Mutations at the interface of a minibinder and a DUF1508 protein

The target was a DUF1508 domain-containing protein from Bacteria candidate phyla.

Target sequence: METNQSQHLSVEVQLMTEPCLWRWEIRDRVRGEIVDSSWTREWMAYESPEEALRAGRQRLTSLIRR

Starting binder sequence: SYLERVLPIIFKLLRRARRAARPLEEYPAGREWIARASDRFKELLVRVTRAAQRGEDTSEIIEEIRRFAEEAIREARELLRRLARQ

Modelled complex:
């Protein structure tokens, strides 16, 4: 069962134009705020948007199920 | 390519340092420290990427990243000890 908080979360990917790597971000759609990101939470970035999106979706699934 | 060989090494170092800093997220001073360290690592990552794209020697910058990551682990643990005693 999902919580109300998790129903407002979405995964987006953002290009860090330099060094030209992708990060995922999890946004609270109601508040319009970033609540998590691969860069600040993990110091991680990815060579493709597909890799970043996959990693971000895995993080979101973990947050929802917990 | 050079970046393909180097980026995995860099991110392994950064992830290890970031894991050490995880408990700092509970403290305002810890979150401020994380923000400063994040900015510094981004600057270093930009520098090594630019050097690699220009075909320049990146070994000094990579060593700087390694030193900074090792220092970050030590700093994060010391800061955590101080904050947890409060």
């Amino acid at each position: 069962m999902e919580t109300n908080q998790s129903q407002h979360l979405s995964v987006e990917v953002q290009l860090m134009t330099e060094p030209c790597l992708w990060r995922w971000e999890i946004r609270d759609r109601v508040r319009g705020e970033i609540v998590d990101s691969s860069w600040t939470r993990e110091w991680m970035a990815y060579e493709s948007p597909e890799e970043a999106l996959r990693a971000g979706r895995q993080r979101l699934t973990s947050l929802i199920r917990r | 390519s050079y970046l393909e060989r180097v980026l995995p090494i860099i991110f392994k170092l950064l992830r290890r340092a970031r894991r050490a800093a995880r408990p700092l997220e509970e403290y305002p001073a810890g979150r401020e420290w994380i923000a400063r360290a994040s900015d510094r690592f981004k600057e270093l990552l930009v520098r090594v990427t630019r050097a690699a794209q220009r075909g320049e020697d990146t070994s000094e910058i990579i060593e700087e990243i390694r030193r900074f990551a090792e220092e970050a682990i030590r700093e994060a643990r010391e800061l955590l000890r101080r904050l947890a005693r409060q």

All structures and outcomes described here came from computation rather than measurement.

The first candidate carried R18Q, and its predicted hold on the target loosened greatly. In the binder's first helix, Arg18 had hydrogen-bonded to the backbone of target Thr40 and Arg41 while lying against Arg41, Glu42 and Trp43. Glutamine, shorter and uncharged, probably could not span this site, although no reliable complex emerged to show it.

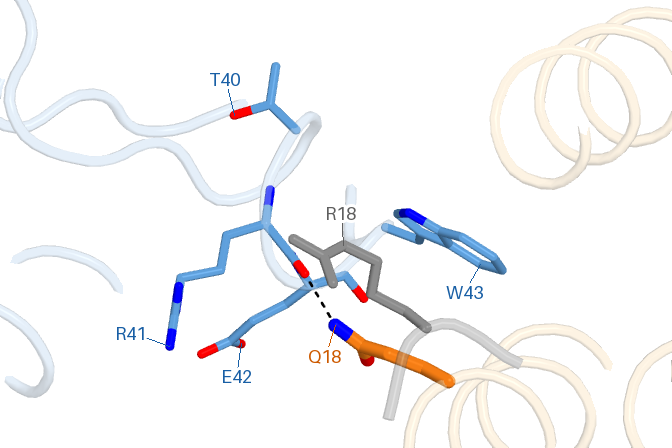
R18Q beside target Thr40, Arg41, Glu42 and Trp43, with the old side chain gray, the new one orange and the target blue. These views use one predicted model apiece and draw its polar contacts as dashes; the discussion ignores those that don't recur across predictions.

For F11I, L14R and E25D together, the model expected binding to fall sharply. Binder Phe11 had covered target Leu21, Trp43, Met44 and Ala45, Leu14 had met target Trp39 and Trp43, and Glu25 had formed a salt bridge with target Arg41. A charge in this nonpolar patch was plausibly costly, but the candidate could not be placed with confidence, and no mutation could be blamed alone.

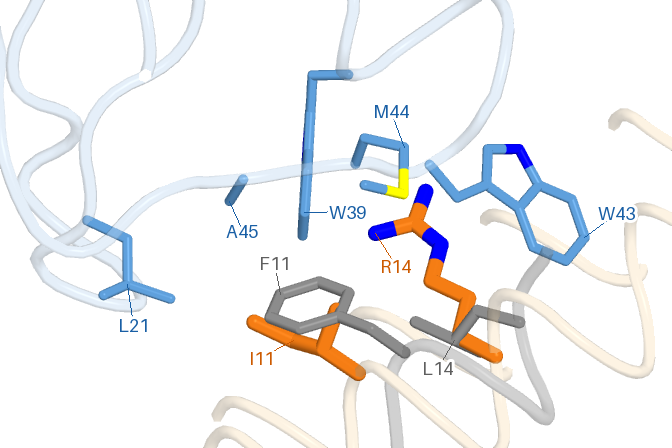
F11I and L14R near target Leu21, Trp39, Trp43, Met44 and Ala45.

For the R18F, W33Y and V46R candidate, predicted affinity dropped far below that of the parent sequence. Binder Trp33 had made no lasting target contact, whereas Val46 had rested on target Glu18 and Pro19. The new arrangement was uncertain, but phenylalanine could not supply the hydrogen bonds of binder Arg18, which may have contributed.

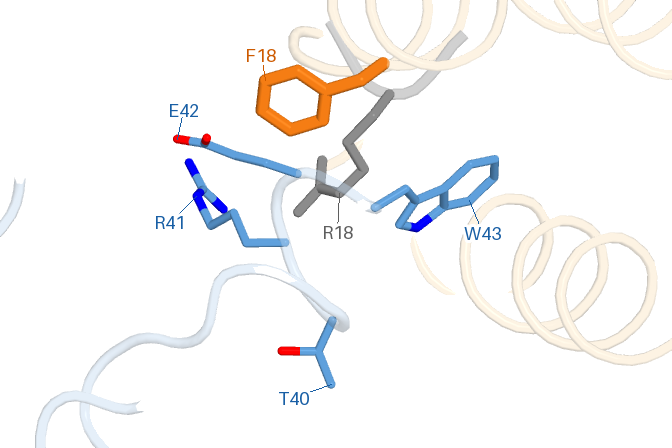
R18F with target Thr40 through Trp43.

Between the parent sequence and the K42Y candidate, the better predicted binder was the candidate. In the binder's second helix, Lys42 had touched target Met16 and Trp39. Tyrosine kept both and added Pro19, while binder Leu45 gained contact with target Leu21. An aromatic ring probably fitted this nonpolar surface better than a flexible, charged chain. K42Y was carried forward.

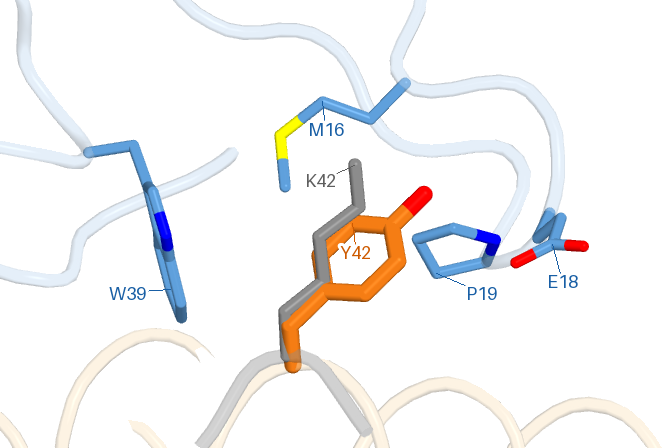
K42Y among target Met16, Glu18, Pro19 and Trp39.

The computed verdict on R18K, V46M and Q53K was reduced binding. Binder Lys18 kept the hydrogen bond to target Thr40 but lost Arg41, and binder Arg15 left target Met44. Met46 preserved valine's contacts, and Lys53, like glutamine, only grazed target Cys20. Lysine's single amine may have bridged the backbone less well than arginine's broad guanidinium group, though this mutation was not isolated.

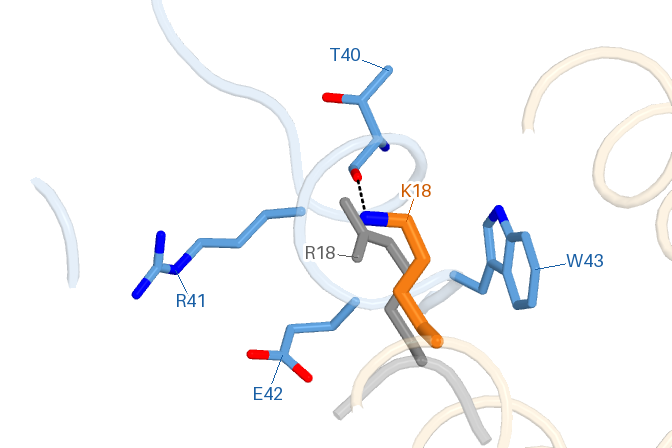
R18K with target Thr40 through Trp43.

With F11E, S38V and Y42V present, the modelled hold weakened greatly, and no dependable complex formed. The mutations removed the binder ring that covered target Leu21 and Trp43 through Ala45, the hydroxyl that hydrogen-bonded to Trp43, and the ring against Met16, Pro19 and Trp39. Any of these losses could have mattered.

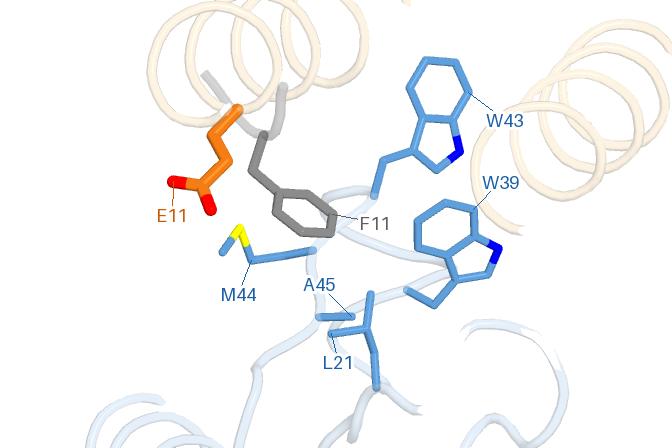
F11E, laid onto the parent's pose, near target Leu21, Trp39, Trp43, Met44 and Ala45.

For L3M, the model expected binding to stay about the same. Binder Leu3 had only brushed target Glu47, and methionine found no steady partner, suggesting a peripheral position. The parent sequence kept leucine.

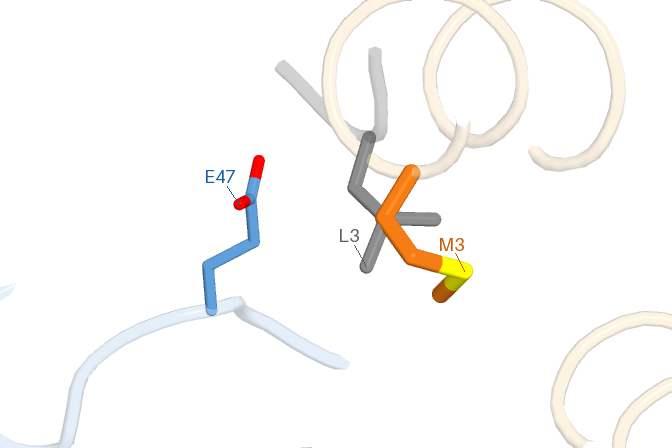
L3M near target Glu47.

For the E4R, F11K and V46Y candidate, predicted affinity fell steeply. Binder Arg4 removed a like-charge pairing with target Glu47, but Lys11 gave up Leu21 and Trp43 on the target, touching Met44 and bonding to the Ala45 backbone. Binder Tyr46 met target Thr17 instead of Glu18 and Pro19. Binder Leu45 and Thr49 also left Pro19, and Arg18 lost its hydrogen bond to target Arg41, suggesting that both helices had been unsettled.

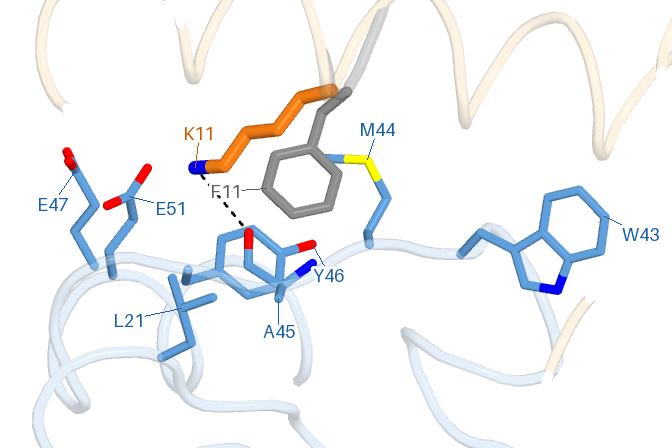
F11K with target Leu21, Trp43 through Glu47, and Glu51.

Between the parent sequence and the R18L candidate, the parent was by far the better predicted binder. The candidate had no trustworthy bound structure. Leucine offered nonpolar bulk but no side-chain donor for the backbone of target Thr40 and Arg41, implying that packing alone could not replace arginine.

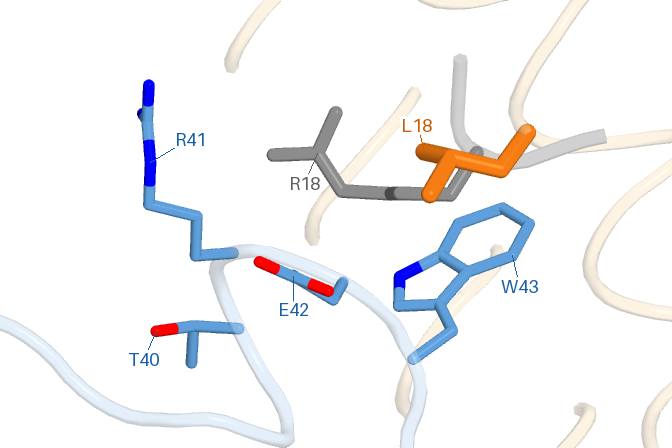
R18L with target Thr40 through Trp43.

The verdict on F11K alone was reduced predicted binding. Lysine touched target Met44, hydrogen-bonded to the Ala45 backbone and formed a salt bridge with Glu51. However, the ring's contacts with target Leu21 and Trp43 disappeared, and binder Leu14 also lost Trp43. The new polar bonds apparently did not repay the lost nonpolar burial.

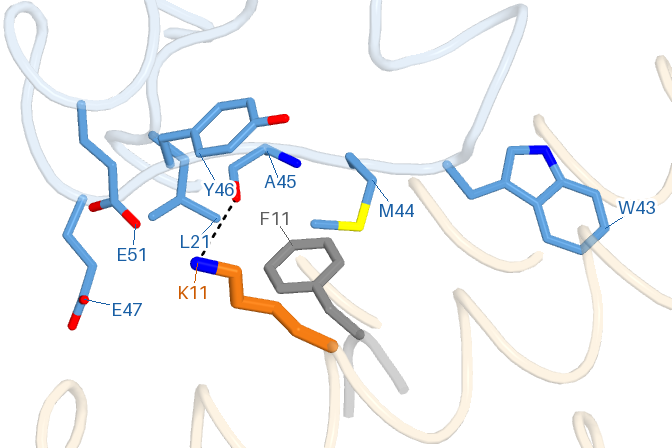
F11K with target Leu21, Trp43 through Glu47, and Glu51.

With E4Q present, the predicted hold was essentially unchanged. Binder Glu4 had sat near the similarly charged target Glu47, which glutamine scarcely touched. Any repulsion there seemed to cost little, and the mutation was not kept.

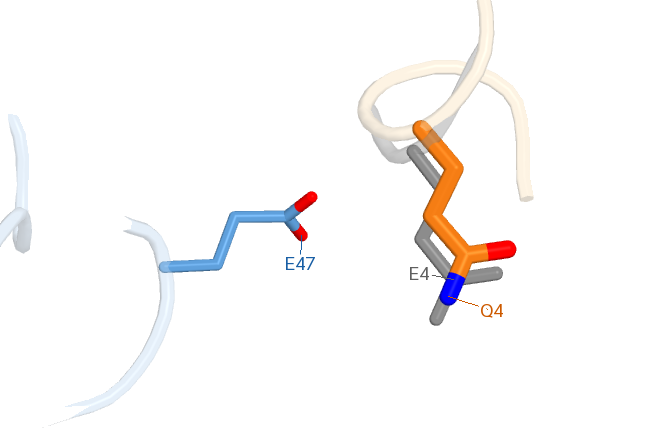
E4Q near target Glu47.

For Q53R, the model expected binding to rise greatly. Binder Gln53, in the second helix, had hardly reached target Cys20. Arginine lay against it and hydrogen-bonded to the backbone of both Pro19 and Cys20, probably thanks to its greater length and multiple donors. Target Glu18 meanwhile exchanged its salt bridge with binder Arg50 for packing and a hydrogen bond with binder Tyr42. Q53R joined K42Y in the parent sequence.

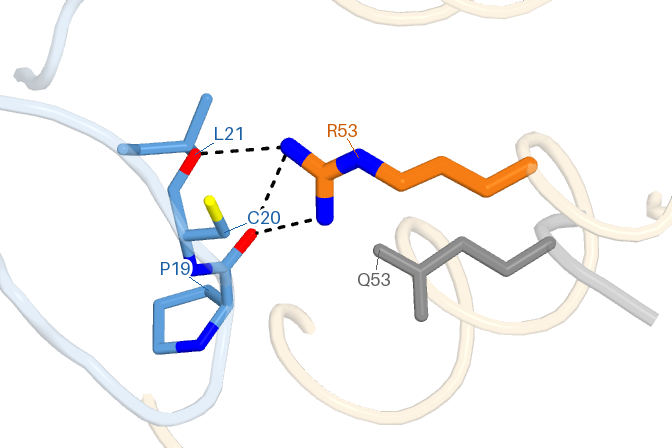
Q53R beside target Pro19, Cys20 and Leu21.

For the R18W candidate, computed affinity fell relative to the new parent sequence. Tryptophan preserved the packing against target Arg41, Glu42 and Trp43 and the bond to the Arg41 backbone, but not the bond to Thr40. Binder Arg22 also lost its hydrogen bond to target Arg41. With only one donor, the indole ring seemed a partial substitute for arginine.

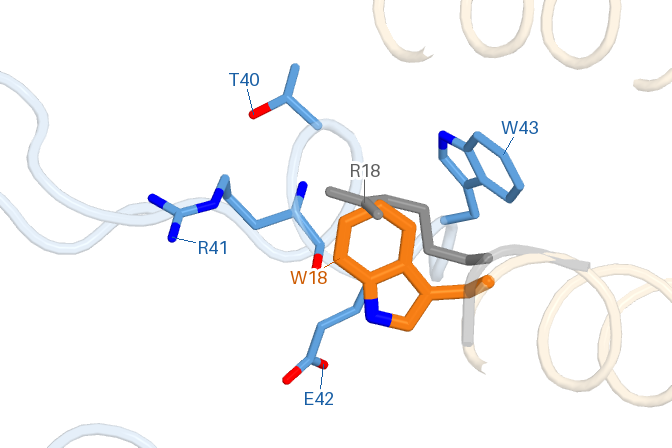
R18W with target Thr40 through Trp43.

Between the parent sequence and the R22Q, F41Y and R53E candidate, the parent was predicted to bind far better. Binder Gln22 lost target Arg41, while Glu53 forfeited the backbone bonds and brought a negative charge near target Glu18. Binder Tyr41 still met target Trp39 and Trp43, but Leu7 left target Leu21 and Glu47, and Phe11 left Trp43. Gains elsewhere, including the restored salt bridge of binder Arg50, did not compensate. The charge reversal was a likely contributor, though it was not tested alone.

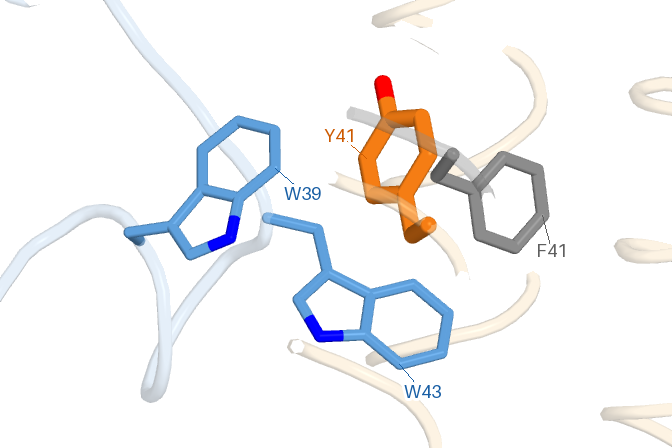
F41Y beside target Trp39 and Trp43.

The computed verdict on A37F was roughly unchanged binding. Alanine and phenylalanine both touched target Trp43 from the binder's second helix, and the larger side chain found no additional partner. The parent sequence kept alanine.

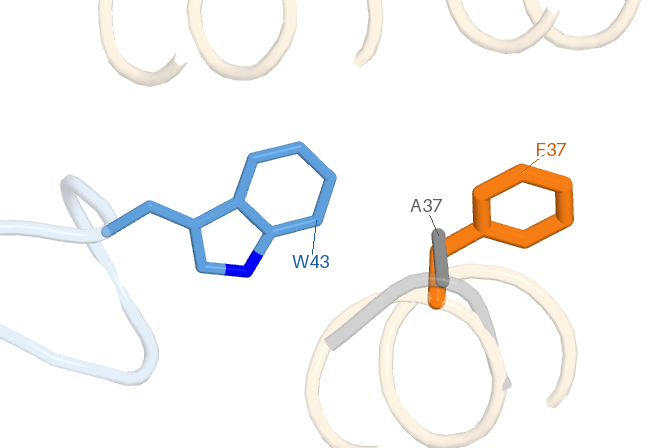
A37F beside target Trp43.

With E4S, I10V and L14F present, the predicted hold tightened. Binder Ser4 hydrogen-bonded to target Glu47, which glutamate had only skimmed, while Val10, like isoleucine, made no steady contact. Binder Phe14 kept leucine's partners, target Trp39 and Trp43, and binder Arg22 gained a salt bridge with target Glu42. Aromatic packing and the new polar bonds may each have helped, but their effects could not be separated. All three mutations were kept.

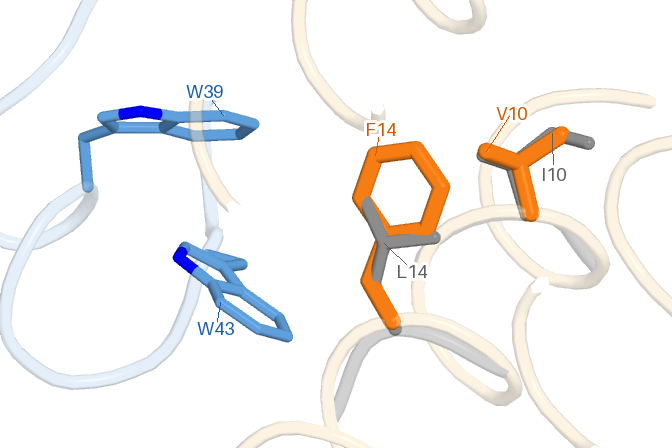
L14F and I10V near target Trp39 and Trp43.

The best design overall combined E4S, I10V, L14F, K42Y and Q53R. Its interface was modelled with confidence, and it was predicted to bind far better than the starting binder.

Final binder sequence: SYLSRVLPIVFKLFRRARRAARPLEEYPAGREWIARASDRFYELLVRVTRAARRGEDTSEIIEEIRRFAEEAIREARELLRRLARQ

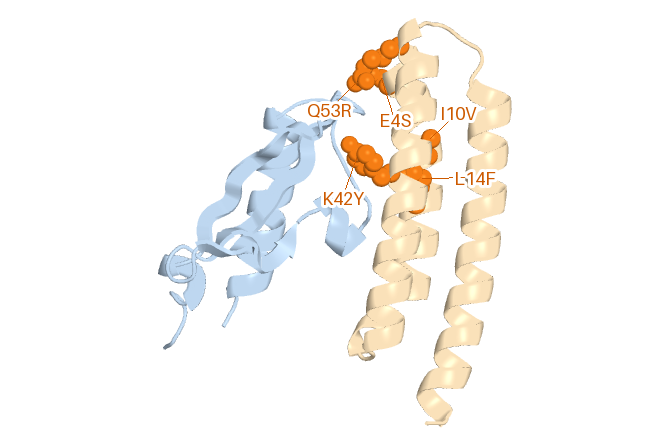
The final complex, with the target pale blue, the binder pale orange and side chains that differ from the start as orange spheres.

The predictions favored a binder that covered target Trp39, Trp43 and their nonpolar neighbors with aromatic side chains: phenylalanine at binder positions 11, 14 and 41, and tyrosine at 42. Single mutations supported the choices at 11 and 42 most directly. Around these rings, binder Ser38 hydrogen-bonded to target Trp43, and the aliphatic Leu45 and Val46 covered target Pro19. The predictions also favored arginine at binder positions 18 and 53, bonding to the target backbone at Thr40 and Arg41 and at Pro19 and Cys20, respectively.

They disfavored every replacement tried for binder Arg18, a charge at position 11, and combinations that included arginine at 14, larger side chains at 46 or glutamate at 53. Single mutations at binder positions 3, 4 and 37 made little predicted difference.